# Substitutions in a nanobody against a PqqD family protein

The target is a PqqD family protein from Roseobacteraceae: MARLLRQNEWLDVRQLEGQIFLIDEEGGRIHHLNETASALWRLLDTPATRKEVVAEFRFLFPEEDPVRLKSAIKGLLRDLVETGILKKSERQPPD

The starting nanobody, numbered sequentially like the target: QVQLQESGGGLVQPGGSLRLSCAASGTTISDYSMGWYRQAPGKERELVASISNPWYISYAESVEGRFTISRDNVKNTLYLQMNSLKPEDTAMYYCRDKDSDSWGQGTQVTVSS

Backbone model:
Amino acid sequence: MARLLRQNEWLDVRQLEGQIFLIDEEGGRIHHLNETASALWRLLDTPATRKEVVAEFRFLFPEEDPVRLKSAIKGLLRDLVETGILKKSERQPPD
Amino acid sequence: QVQLQESGGGLVQPGGSLRLSCAASGTTISDYSMGWYRQAPGKERELVASISNPWYISYAESVEGRFTISRDNVKNTLYLQMNSLKPEDTAMYYCRDKDSDSWGQGTQVTVSS
């Protein structure tokens, strides 16, 4: 079963000029997302698999090298999960 | 194997500025997941700033607004600009490549009047 990625809803979210800042008071950290990463964050307002996220970014950036784009997005998602900005959950089977 | 070399540390007065550099070399550094850590005497090493270039940056709350992490992809060099320095910023600062779990040898920053 593919795992779903979703936003960590316990963070304070601030937005300035298309960039998102996430404040983790308990962990004592401030996270800055650029415009591309902010778009990724907003995309995950609806939980999605890693594969679905990569597919969406392929549509948004069709001129980028697909191998490099896939690798870059997977790395970013891994970092965001590791730092607690995103969470993973098991996806329910469709039936 | 990634090899990391820090520089730019030194003695500075409170309110001063320093810019740390970390020159990186190696065939495994392509994804740019790197960070600056610091360790004061008698304390645990703490993550000061992290970067997944160019999308994501994280700071410890204690340095937010005063420190800026950045990366020069042409020079393959990671930077930490440190402004408004305080005595509590005194520590050995280390650069780390998170993917290879490689560390530099460190550069000392001392903030004292």

All structures and binding effects described here are computed predictions, not measurements.

## 1. W55→P/Y59→H

This variant is predicted to bind much more weakly than the starting design, which remains the parent. In the parent's CDR2, W55 pairs backbones with target N34 and rests against N34, T36, A72 and L76. Y59 pairs with target I30 and leans on H32. The variant has no reliable modelled pose, so the cause is uncertain.

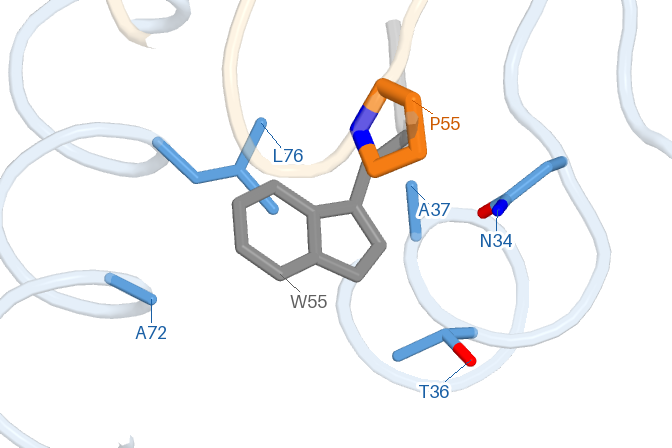
W55→P overlaid on the parent's pose near target N34 and L76, with the old side chain gray, the new one orange and target residues blue. Dashes in these pictures mark polar contacts in a single prediction; the text follows the consensus of the predictions, so the two can differ.

## 2. Y56→I/S58→T

Predicted affinity is higher, and this variant becomes the parent. Y56 hydrogen-bonds to target H31 and T83, whereas I56 simply packs against D79, L80 and I85. T58 keeps serine's hydrogen bond to target H31 and trades those to R29 for packing on both residues. Better nonpolar fit may outweigh the lost bonds, which include those from binder S33 and S52 to target D79.

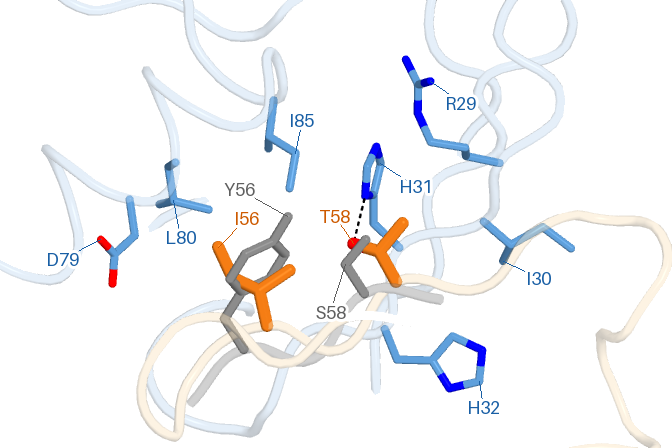
Y56→I/S58→T beside target R29, H31, L80 and I85.

## 3. W55→H/T58→K

The pair is predicted to be strongly deleterious, and no trustworthy pose emerges. Histidine offers less surface to target T36, A72 and L76 than tryptophan, and lysine could be repelled by target R29, but both explanations are speculative.

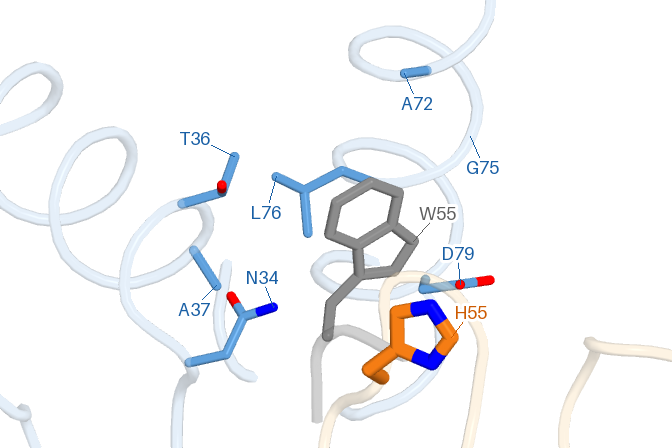
W55→H overlaid on the parent's pose near target T36, A72 and L76.

## 4. P54→E/T58→G

This variant is expected to be a much weaker binder. E54 retains proline's backbone hydrogen bond to target N34, but G58 has no side chain to reproduce threonine's contacts with R29 and H31. Binder I56 also loses target D79 and I85. Binder S33 and S52 regain their bonds to D79, apparently without compensating.

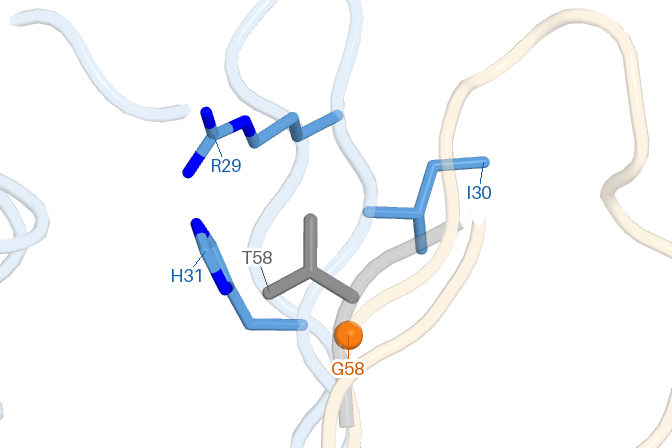
T58→G beside target R29, I30 and H31.

## 5. S52→T/P54→S

These substitutions are predicted to improve binding and are carried forward. S52 only grazes target D79, while T52 packs against it, perhaps through its extra methyl group. S54 preserves the backbone bond to target N34, and binder I56 now reaches target L33. Either substitution could be responsible.

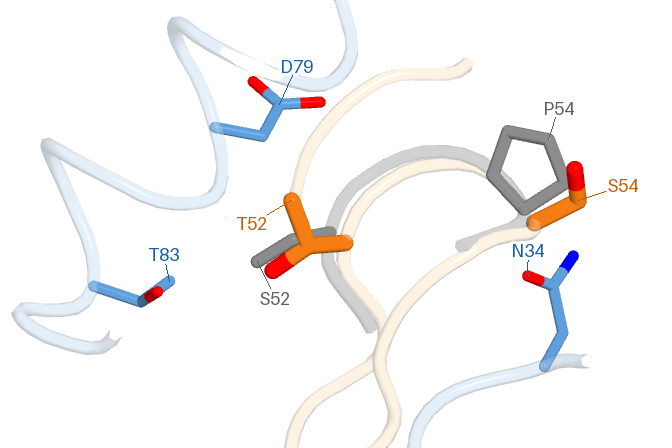
S52→T/P54→S near target N34 and D79.

## 6. S54→T/Y59→F

Predicted affinity is lower. T54 still bonds to target N34 through its backbone, and F59 keeps tyrosine's pairing with I30 and packing on H32. The contacts do not explain the decline.

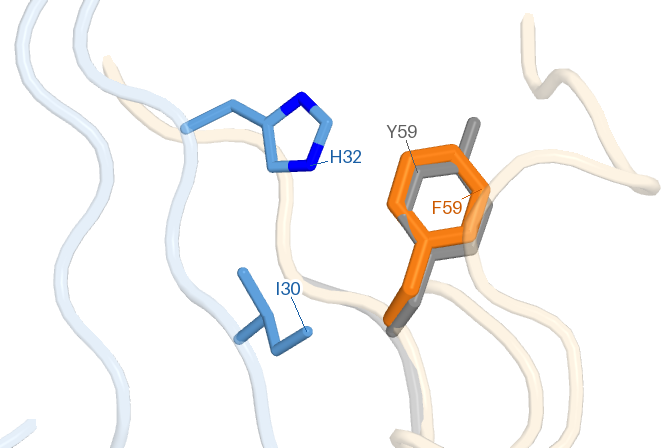
Y59→F beside target I30 and H32.

## 7. I57→Q/T58→N

This pair is predicted to impair binding severely. Q57 maintains the backbone pairing with target H32, and N58 still hydrogen-bonds to H31, but threonine's packing on R29 and H31 disappears. Binder S54 also releases target N34, and I56 leaves L33 and D79. Isoleucine and threonine are β-branched and favor extended backbones, so replacing both may loosen this strand.

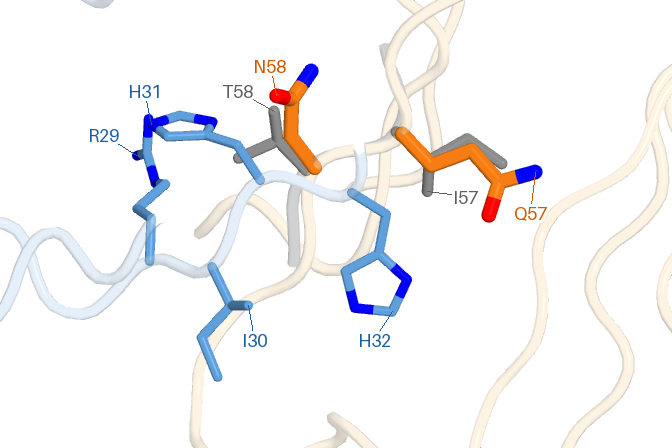
I57→Q/T58→N along target R29 to H32.

## 8. I57→V/Y59→W

The combination is predicted to be neutral, so the parent stays. V57, still β-branched, keeps the pairing with target H32. W59 preserves tyrosine's contacts and adds packing on target F21 and I30. Binder K98 gains a salt bridge to target E82, while binder E64 loses its hydrogen bond to H32, so gains and losses may cancel.

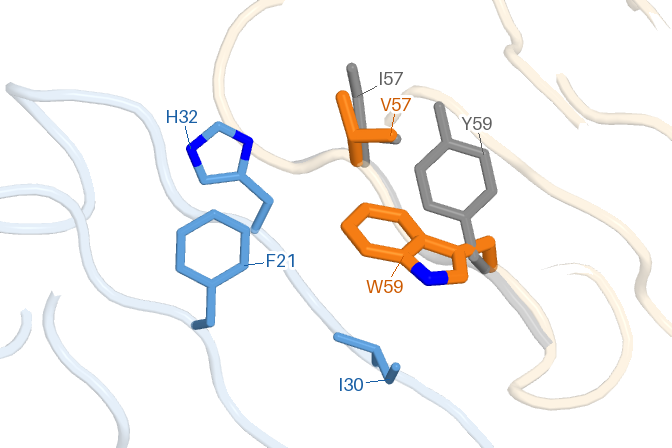
Y59→W/I57→V near target F21, I30 and H32.

## 9. N53→G/W55→G

The variant is predicted to bind more tightly and becomes the parent. Position 53 only brushes target D79, before and after. G55 gives up tryptophan's backbone pairing with target N34 and its packing on A72 and L76.

The gains appear nearby: binder T52 and S54 now hydrogen-bond to target D79, and S54 settles against L76, although binder I56 leaves target I85. Glycine allows backbone angles that other residues resist, which may let the loop fit more closely.

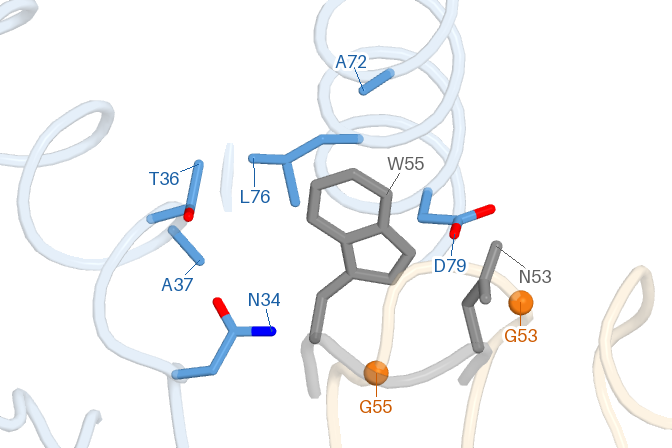
W55→G/N53→G near target N34, L76 and D79.

## 10. D31→N/Y59→P

This variant is expected to be a weaker binder. In CDR1, D31 has no stable contact, and N31 merely skims target R78. P59 retains the modelled contacts with target I30 and H32, but framework L47 loses its packing on target R29. Proline may fit the strand poorly, though the contacts offer little explanation.

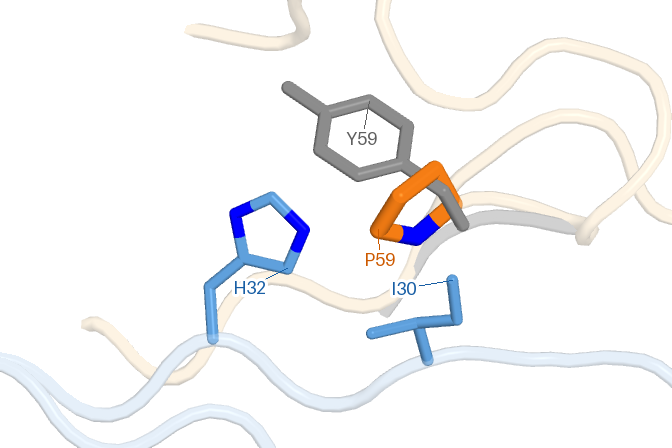
Y59→P beside target I30 and H32.

## 11. T58→V/Y59→N

These substitutions are predicted to be deleterious. V58 packs on target R29 and H31 as threonine does, but lacks the hydroxyl that bonds to H31. N59 keeps the backbone pairing with target I30 but no longer leans on H32. Either loss could matter.

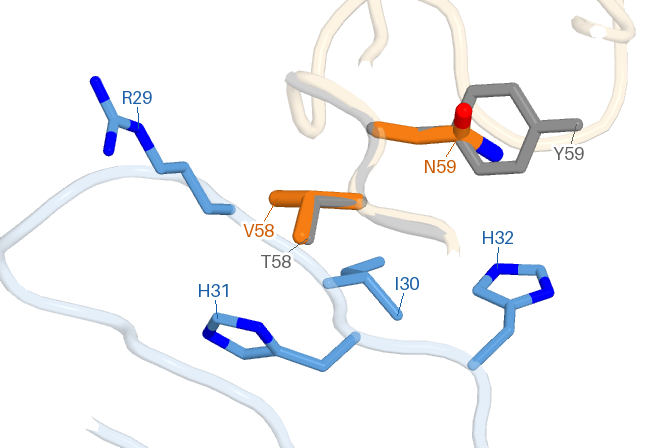
T58→V/Y59→N along target R29 to H32.

## 12. T52→S/S54→H

The variant is predicted to bind more weakly. S52 preserves threonine's contacts with target D79. H54 still bonds to D79 and spreads across target G75, L76 and D79, but loses the backbone bond to N34, which pairs with binder G55 instead. The larger ring may shift the loop unfavorably.

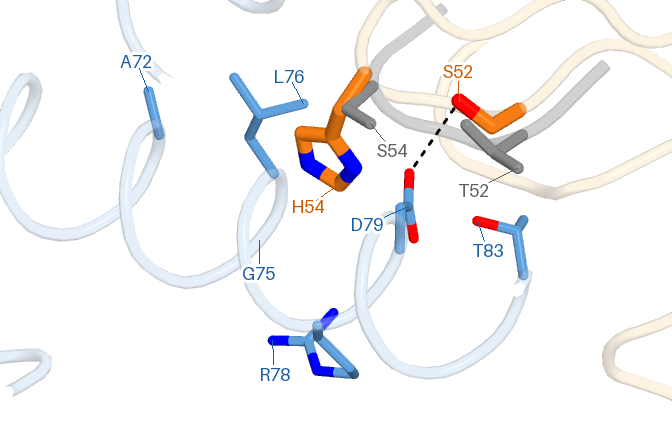
S54→H/T52→S near target G75, L76 and D79.

## 13. S54→I/Y59→E

Predicted affinity is much lower. I54 keeps its contacts with target N34 and L76 but forms none of serine's hydrogen bonds to D79, and binder T52 loses its bond there too. E59 replaces aromatic packing on target H32 with a hydrogen bond, while binder E64 loses its own. Depriving the D79 carboxylate of partners is one plausible cost.

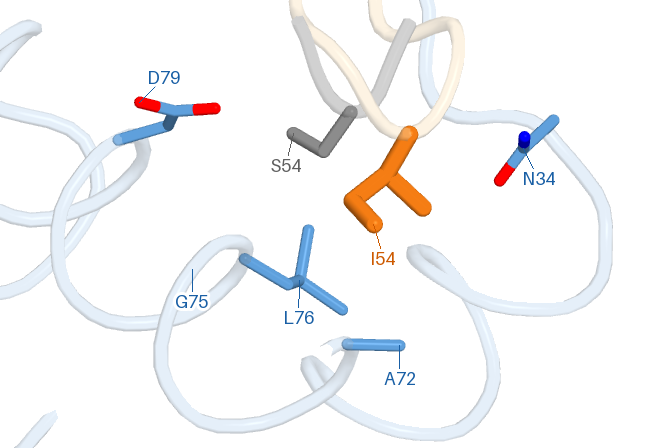
S54→I near target N34, L76 and D79.

## 14. I56→H/I57→S

This pair is predicted to impair binding greatly. I56 sits among target L33, L76 and L80. H56 leaves L76, touches D79 and hydrogen-bonds to T83, but its polar ring may suit this leucine patch poorly. S57 keeps the pairing with target H32 while giving up β-branching.

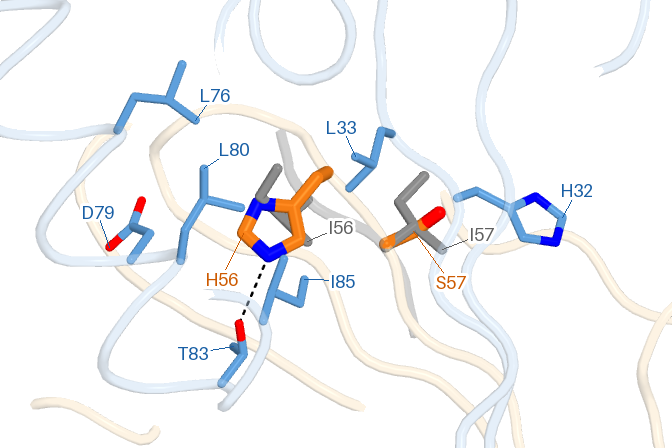
I56→H/I57→S near target H32, L33, L80 and T83.

## 15. T52→G/S54→R

The variant is expected to be a far weaker binder. G52 makes only glancing contact with target D79. R54 lies along target A72, G75 and L76 without forming a salt bridge to D79, and serine's bonds to N34 and D79 vanish. Losing the hydroxyl partners of D79 probably contributes.

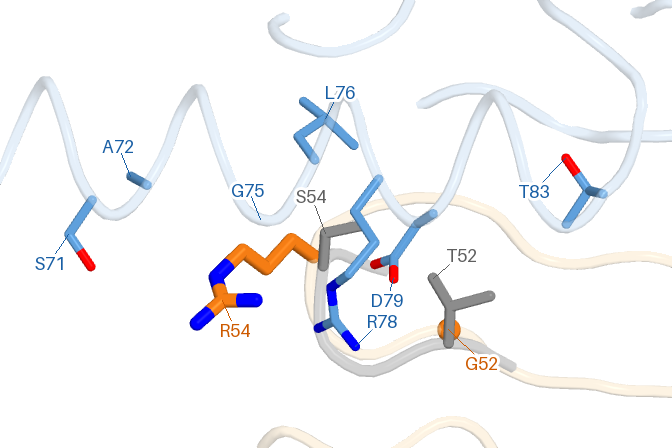
S54→R/T52→G near target A72, L76 and D79.

## 16. G53→L/I56→M

These substitutions are predicted to be highly deleterious. L53 scarcely reaches target R78 and D79. M56 retains target L33 and L80 but exchanges L76 for T83 and I85. Leucine may restrict the loop, or flexible methionine may fit less snugly than isoleucine; the contacts cannot distinguish these.

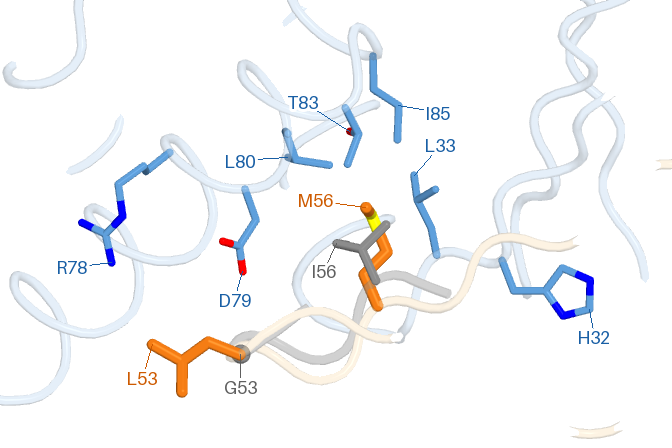
I56→M/G53→L near target L33, D79 and L80.

## The resulting design

Variant 9 is the best overall. It carries S52→T/N53→G/P54→S/W55→G/Y56→I/S58→T, has a confidently modelled interface, and is predicted to bind much more tightly than the starting design.

Its sequence: QVQLQESGGGLVQPGGSLRLSCAASGTTISDYSMGWYRQAPGKERELVASITGSGIITYAESVEGRFTISRDNVKNTLYLQMNSLKPEDTAMYYCRDKDSDSWGQGTQVTVSS

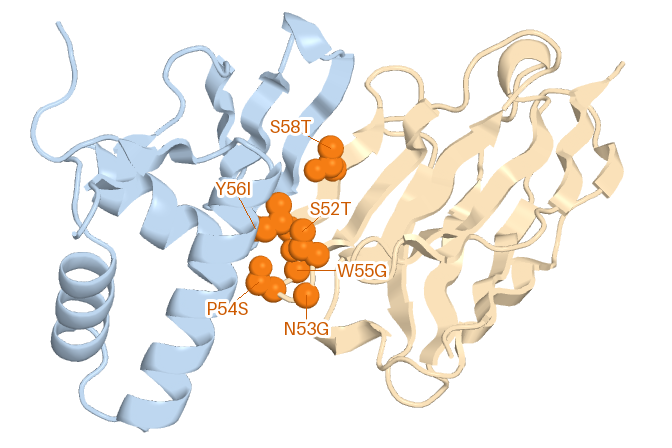
The final complex, with the target pale blue, the binder pale orange and side chains that differ from the start as orange spheres.

## What this target wants

The predictions favor a binder that pairs with the target's strand, using the backbones of I57, Y59 and E61 against target H32, I30 and G28. Position 57 appears to suit isoleucine or valine, and position 59 tyrosine or tryptophan. Threonine at 58 supplies both packing and a hydrogen bond to target H31. Framework L47 and E64 add support at target R29, I30 and H32.

Against the target's helix, the favored loop offers D79 small hydroxyl side chains at 52 and 54, has glycines at 53 and 55, and places isoleucine at 56 among target L33, L76 and L80.

The predictions disfavor bulky residues at 54, polar replacements at 56 and 57, and losing either the packing or the hydroxyl at 58. Every variant changes two positions, so these preferences are inferences rather than isolated effects.